Side chains at the interface of a minibinder and a DUF4258 protein

A proline in a proline-rich loop is the most distinctive residue of this site. Its ring offers a small, rigid, nonpolar surface, and its backbone carbonyl can accept a hydrogen bond. It belongs to our target, a DUF4258 domain-containing protein from Bacillota.

The target sequence: MITIELLRNLYKKDAVFLTQHVIERCKQRGIRPIQIRQAVMNGEIIEDYPEDFPHPSCLVLGFPPPGLPLHTVIGSDGKTAKVITAYYPDSDKWDVDMKKRKEK

The starting minibinder, 66 residues long: SIIKKLVKKAEKLLKELAKYSPEYANFYKKLFEQAKKRGSEKYLKIVIRWLKRAIKNFKKIEKMAQ

Predicted starting complex, target first:
């Protein structure tokens, strides 16, 4: 199980990676890599995906300055982590707390 | 009533946030309208907390630019 403390430690070790594809997709959404780090530093894990391939992953909710909620999916083998995706959650799909999925 | 007080507070914060960023204000307005429609004290308080944080961050950014 991935913990928020593990992810923060991996950031401190420079062991969290984004592929060029992920960087470009995030850029199109107005999300810079530093905002993802900020979200992990001030956020919390809101879902676990223990069956993800090749490694377990999790969903982090955080609030990079100036303060829009950001969802980040991060996978880890315990020694490194990879950002899989990041997006600003759609209020049509997520409840007001940005943690609980809406039905439909 | 507590709901009416929270709604009025959130409306003031939304107007203030819009002075810094119409984009951020529009996003939080959508959440506010959902919380208001449901009459949820819990969700109104959450939106107010996030509005205050966004305003605080914009003020910090503005001060750094001076």
């Amino acid at each position: 199980m991935i913990t928020i403390e593990l992810l923060r430690n991996l950031y401190k070790k420079d062991a969290v990676f984004l592929t060029q594809h992920v960087i470009e997709r995030c850029k199109q959404r107005g999300i810079r890599p530093i905002q993802i780090r900020q979200a992990v530093m001030n956020g919390e894990i809101i879902e676990d995906y223990p069956e993800d391939f090749p490694h377990p992953s999790c969903l982090v909710l955080g609030f990079p300055p100036p303060g829009l909620p950001l969802h980040t999916v991060i996978g880890s083998d315990g020694k490194t982590a990879k950002v899989i995706t990041a997006y600003y959650p759609d209020s049509d799909k997520w409840d007001v707390d940005m943690k609980k999925r809406k039905e439909k | 009533s507590i709901i009416k007080k929270l709604v009025k507070k959130a409306e003031k914060l939304l107007k203030e946030l819009a002075k810094y960023s119409p984009e951020y204000a529009n996003f939080y307005k959508k959440l506010f309208e959902q919380a208001k429609k449901r009459g949820s004290e819990k969700y109104l308080k959450i939106v107010i907390r996030w509005l205050k944080r966004a305003i605080k961050n914009f003020k910090k950014i503005e001060k750094m630019a001076q």

All structures and binding outcomes here are computed predictions, with no measurements behind them.

The proline is P66, and the site around it is made of loops. In the starting design, the binder's helix 3 lays F58 and I61 against P66, hydrogen bonds to its backbone through N57, and rests W50 and R53 on the target's F63. From helix 2, Y24 and F27 cover the target's P66 to P69, while Y28 hydrogen bonds to the backbone of G67. At a second stretch of the target, the binder's L31, Y43 and W50 cover D95 to M98 between them. Beside them, the binder's R38 forms a salt bridge with D95, and its Q34 hydrogen bonds to the target's K102 and the backbone of S91.

Each step makes one swap in the current lead, meaning the best design so far, and is judged against it.

We begin in helix 2, where binding with F27M is predicted to worsen. The binder's F27 lies against the target's L68 and P69, and with methionine there the complex has no reliable predicted arrangement. Methionine is nonpolar too, but a flexible chain probably covers this surface less well than a flat ring. The starting design remains the lead.

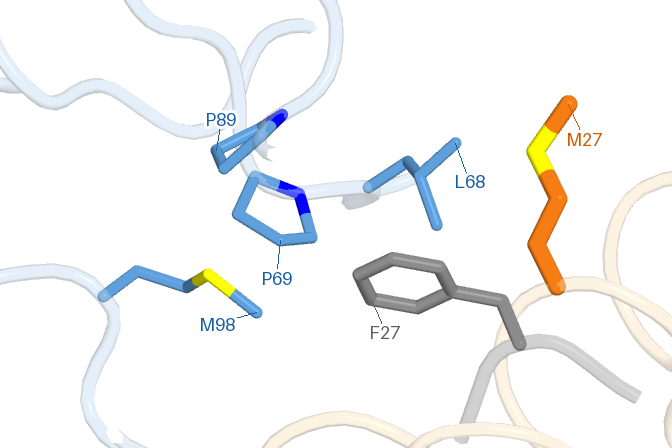
F27M beside the target's L68, P69, P89 and M98, with the old side chain in gray, the new one in orange and target residues in blue. Each close-up shows one of several predicted models, with close polar atoms joined by dashes; a bond that most other predictions lack is treated as absent in the text.

In the event of I46H, predicted affinity for the target decreases. I46, on the binder's helix 3, only grazes the target's D97. Histidine might seem a reasonable neighbour for an aspartate, but the variant cannot be placed on the target with confidence. The position may prefer an aliphatic side chain to a polar ring, and the swap is dropped.

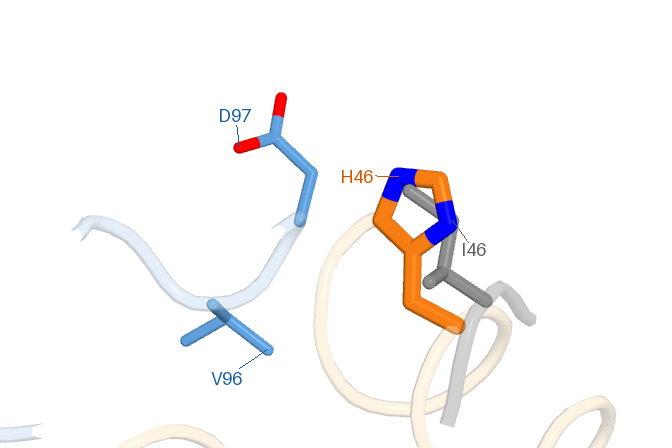
I46H, with the target's V96 and D97.

Next, binding is examined for the A54S variant, and the computed result is a gain over the current lead. Alanine at this helix 3 position hardly reaches the target's P66, whereas serine hydrogen bonds to its backbone. The likely benefit is that a hydroxyl satisfies the loop's carbonyl while adding very little bulk. A54S is carried forward.

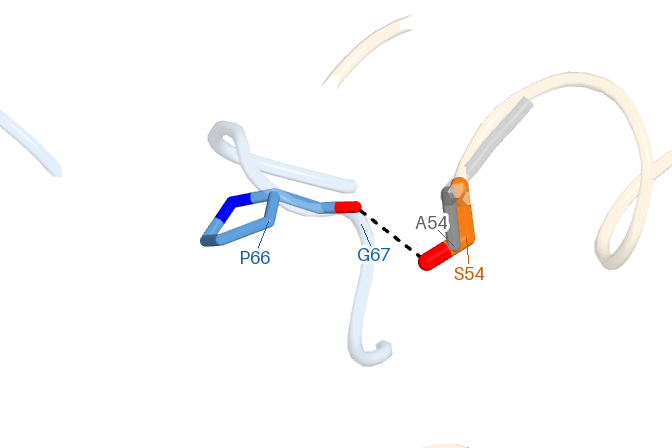
A54S, with the target's P66 and G67.

From what the model says, I61V likely diminishes binding. The binder's I61, late in helix 3, leans on the target's P66. Valine keeps the branching but is one carbon shorter, so it may fall short of the ring, although the variant's placement is too uncertain to show this. Isoleucine stays.

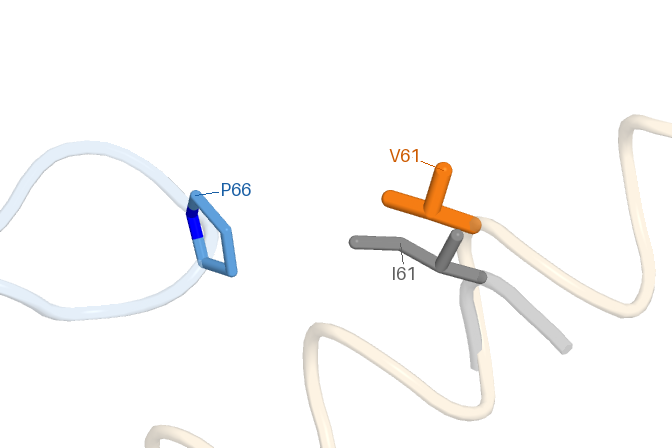
I61V next to the target's P66.

As for F27Y, this binder is predicted to hold the target far more loosely. Tyrosine retains the ring that meets the target's L68 and P69, yet no dependable complex emerges. The only addition is a hydroxyl, which presumably lacks either room or a hydrogen-bonding partner there. Being aromatic is evidently not enough, and the lead keeps F27.

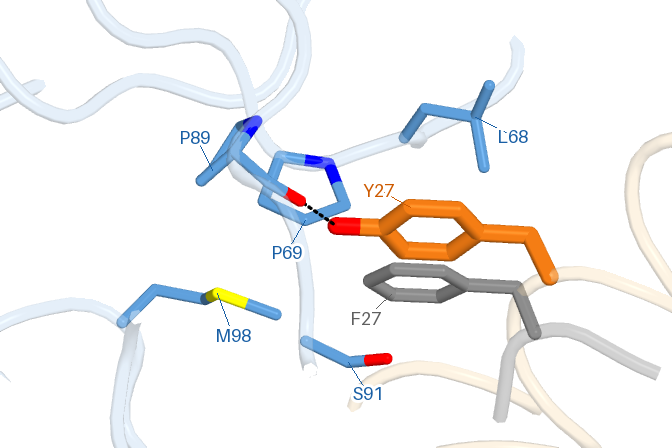
F27Y among the target's L68, P69, P89, S91 and M98.

With Y28I, this binder is expected to grip the target much worse. Y28 reaches from helix 2 to hydrogen bond with the backbone of the target's G67. Glycine has no side chain to pack against, so its backbone is the natural handle. Isoleucine has neither the length nor the hydroxyl to take it, which may be why no clear binding mode is found. The swap is set aside.

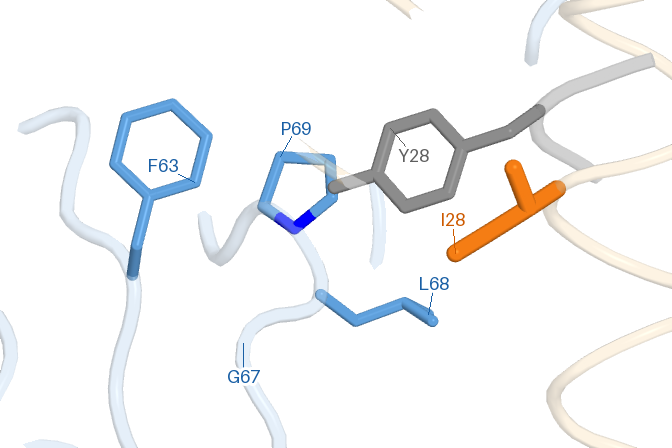
Y28I facing the target's F63, G67, L68 and P69.

At the same position, binding with Y28A is predicted to worsen sharply. Alanine also cannot bond to the target's G67 through its side chain, and the complex is again poorly defined. Since alanine is small and comfortable in a helix, isoleucine's awkward branching cannot account for both results. The shared cause is more likely the missing tyrosine, which the lead retains.

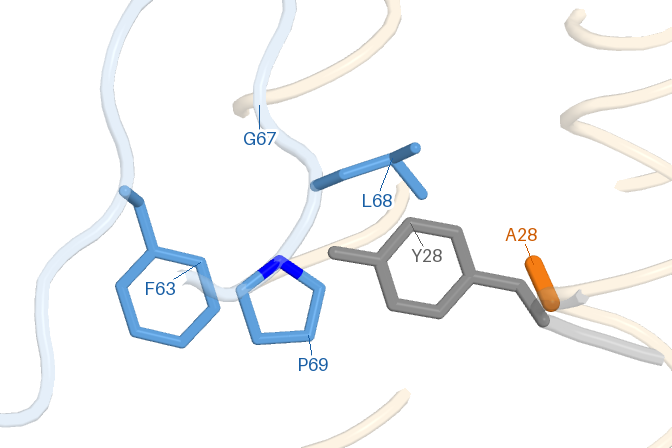
Y28A laid onto the earlier design's pose, with the target's F63, G67, L68 and P69.

In the event of W50M, modelled affinity stays about where it is. The binder's W50, on helix 3, spans the target's F63, D97 and M98, and methionine keeps F63 and D97 but lets go of M98. Elsewhere, the binder's I46 settles against D97, Y43 stops packing against D95, and N57 loses its hydrogen bond to the P66 backbone. These shifts apparently add up to little, suggesting that a long nonpolar chain can stand in for the ring here. With no gain, W50 is kept.

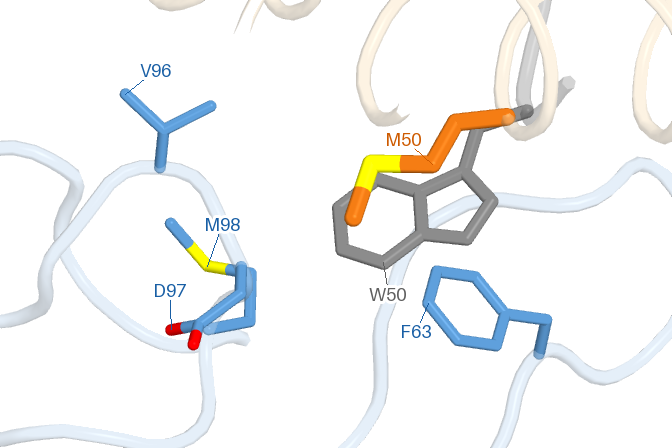
W50M, with the target's F63, V96, D97 and M98.

For the F58L variant, the computed result is a large loss of binding relative to the current lead. F58, on helix 3, sits against the target's P66, and the leucine variant has no trustworthy docked structure. Aromatic faces pair well with the ring hydrogens of proline, an interaction that leucine's nonpolar bulk probably cannot replace. The lead is unchanged.

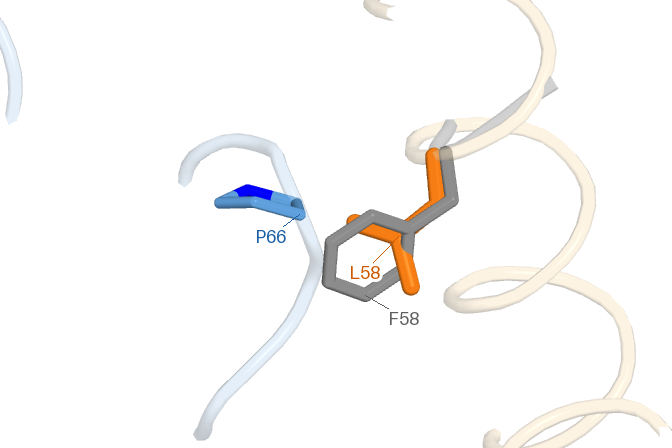
F58L laid onto the earlier design's pose, beside the target's P66.

According to the model, F27D likely diminishes binding a great deal. The swap replaces the ring lying on the target's L68 and P69 with a short, charged side chain, and the binder's position becomes uncertain. A carboxylate is costly to strip of water, and these nonpolar neighbours would offer little in return. F27 stays.

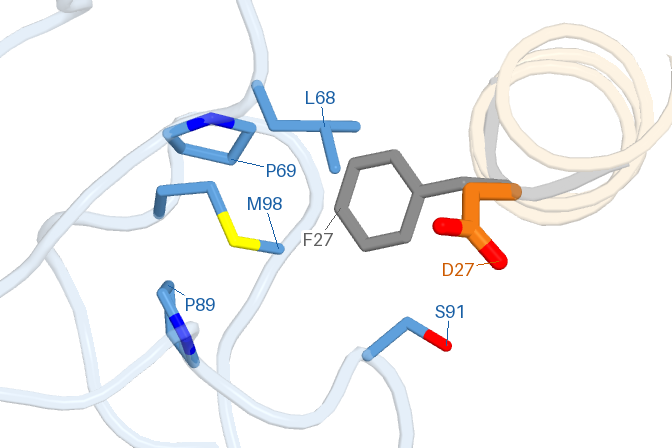
F27D laid onto the earlier design's pose, with the target's L68, P69, P89, S91 and M98.

Turning to L31I, the binder is predicted to attach much more loosely. L31, on helix 2, fits against the target's V96 and M98, while its isomer yields no convincing complex. Size and greasiness are nearly unchanged, so shape is the probable cause: isoleucine branches closer to the backbone and puts its bulk in a different place. Leucine is retained.

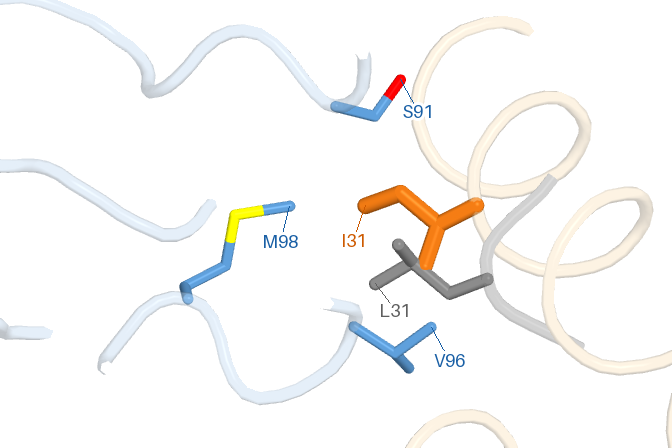
L31I near the target's S91, V96 and M98.

With N57D, this binder is expected to grip the target better. In the current lead, N57 on helix 3 touches the target's P65 and P66 and hydrogen bonds to the P66 backbone. Aspartate keeps the packing and loses the bond, so the contacts do not explain the gain. One possibility is that a negative charge suits this lysine- and arginine-rich stretch of the binder's own helix. N57D joins A54S in the lead.

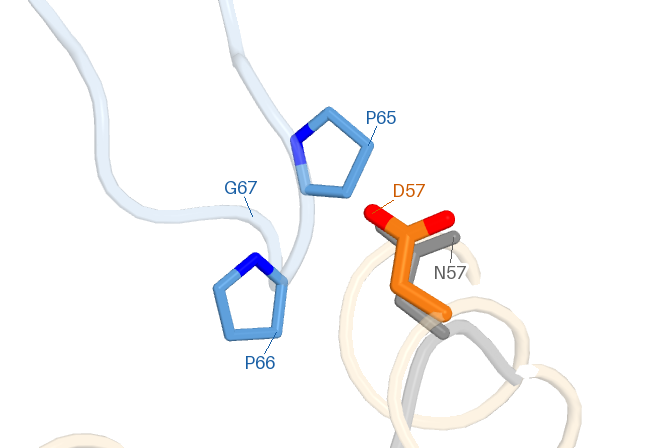
N57D alongside the target's P65, P66 and G67.

Binding with A35L is predicted to worsen greatly. The binder's A35, on helix 2, just brushes the target's V96, and with leucine the model cannot settle on a bound arrangement. A light contact need not mean there is room to fill, and the larger side chain may crowd the target or the binder's own neighbouring residues. Alanine stays.

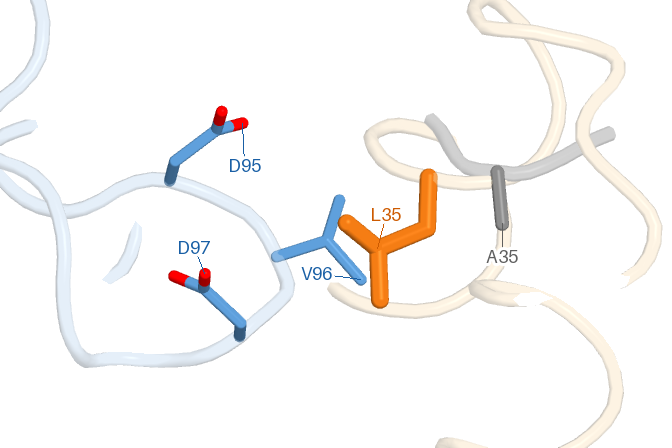
A35L laid onto the earlier design's pose, with the target's D95, V96 and D97.

In the event of I46L, predicted affinity increases. Where isoleucine only skims the target's D97, leucine packs against it. Moving the branch outward from helix 3 probably brings the side chain's bulk within reach, while keeping the aliphatic character that histidine lacks. Notice that even a charged target residue can provide a packing surface. The lead now carries I46L/A54S/N57D.

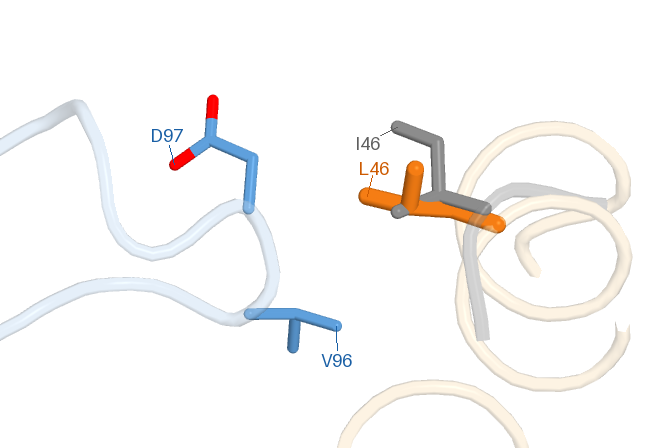
I46L, with the target's V96 and D97.

When binding is examined for the S54W variant, the computed result is a heavy loss against the current lead. The binder's S54 hydrogen bonds to the backbone of the target's P66. Tryptophan removes that hydroxyl and puts a very large ring where helix 3 runs close to the loop. Crowding is a plausible cause, though there is no reliable structure to confirm it. Serine is kept.

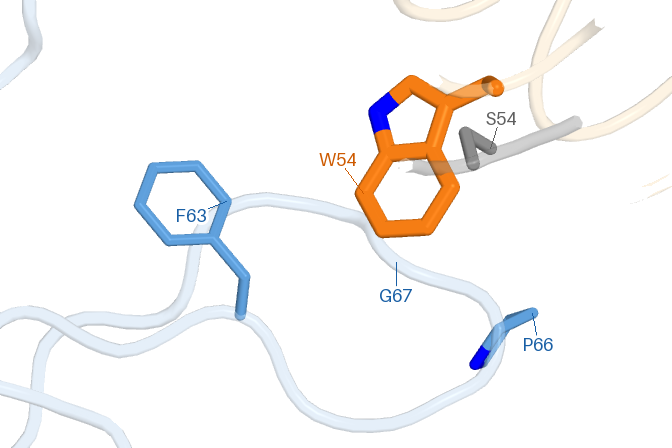
S54W beside the target's F63, P66 and G67.

From what the model says, F27I likely weakens binding severely. In the current lead, F27 touches the target's L68, P69 and M98, but isoleucine reaches only L68. Elsewhere, the binder's Y28 gains packing against P69, D57 gains a hydrogen bond to the G67 backbone, and Y24 loses touch with G67. The new contacts evidently do not compensate, which suggests that the phenyl ring matters for bridging the two stretches of the site. The swap is not taken.

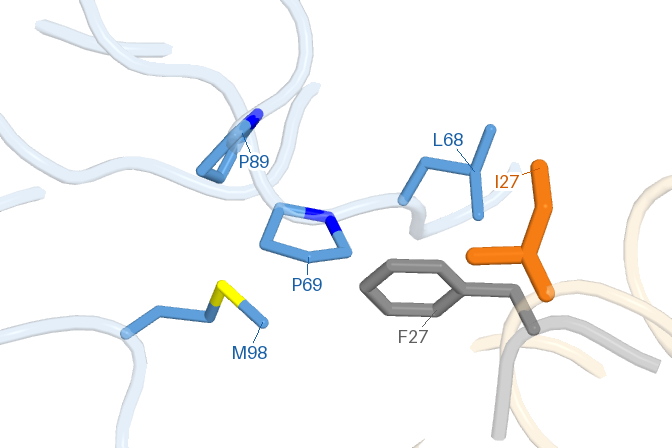
F27I, with the target's L68, P69, P89 and M98.

As for L51I, this binder is predicted to hold the target about as tightly as the current lead. Neither side chain at this helix 3 position makes a lasting contact with the target. That probably explains why an exchange so costly at the binder's position 31 passes unnoticed here. The lead keeps L51.

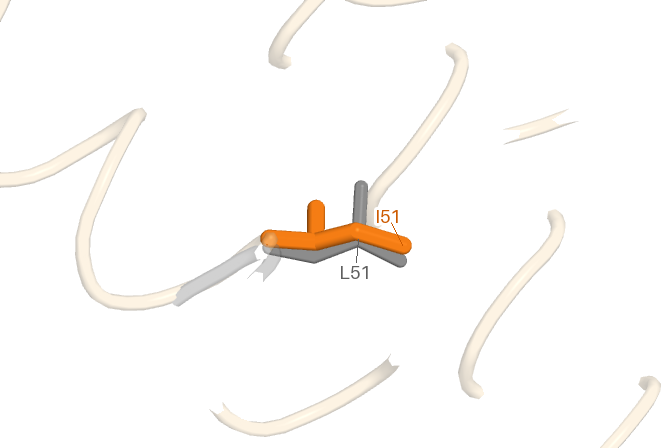
L51I, with no target residue close enough to be drawn.

With Y28K, this binder is expected to grip the target far worse. Lysine is long and can donate a hydrogen bond, so in principle it could replace tyrosine's link to the backbone of the target's G67. Yet the variant finds no well-defined place on the target. A flexible, charged chain seems a poor substitute for a hydroxyl held on a rigid ring, and Y28 stays.

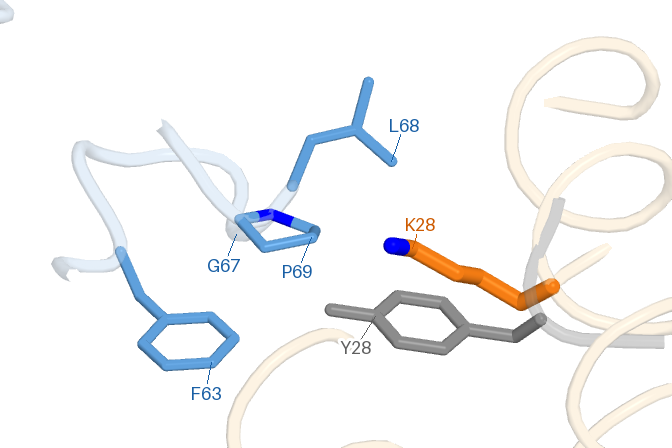
Y28K laid onto the earlier design's pose, with the target's F63, G67, L68 and P69.

The best design of the series is I46L/A54S/N57D. It is predicted to bind far better than the start, and its interface is modelled with confidence.

Its sequence: SIIKKLVKKAEKLLKELAKYSPEYANFYKKLFEQAKKRGSEKYLKLVIRWLKRSIKDFKKIEKMAQ

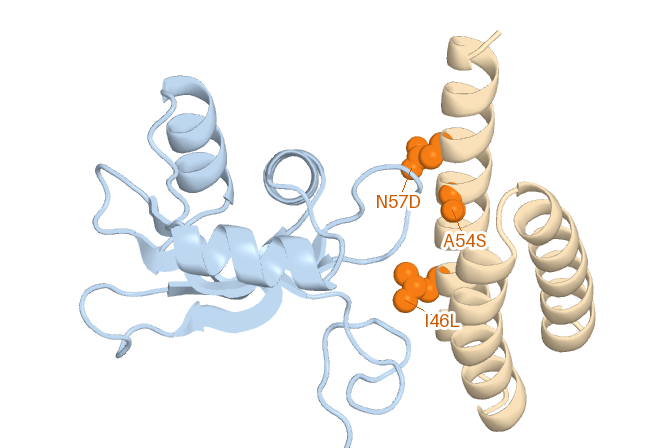
The whole final complex, with the target in pale blue, the binder in pale orange and the side chains of I46L/A54S/N57D as orange spheres.

What, then, does this target want? Around its P66, the predictions favor close packing and a hydrogen bond to the backbone: on the binder, an aromatic F58, isoleucine over valine at 61, a small hydroxyl at 54, and aspartate over asparagine at 57. Along the target's G67 to P69, they favor tyrosine at binder position 28 and phenylalanine at 27, where every alternative tried fares worse. At the target's V96 to M98, they favor leucine at both 31 and 46, while position 50 accepts tryptophan or methionine.

The binder's Y24, Q34, Y43 and R53 also line the final interface, as does the salt bridge from R38 to the target's D95, but no step tests them. Nor does any test the binder's K42, which lies near the like charge of the target's K100.

The predictions argue against large side chains at binder positions 35 and 54, charge at 27 or 28, an extra hydroxyl at 27, and histidine at 46. They also argue against treating nonpolar residues as interchangeable, since at 27, 31, 46, 58 and 61 the modelled binding depends on the particular shape of the side chain.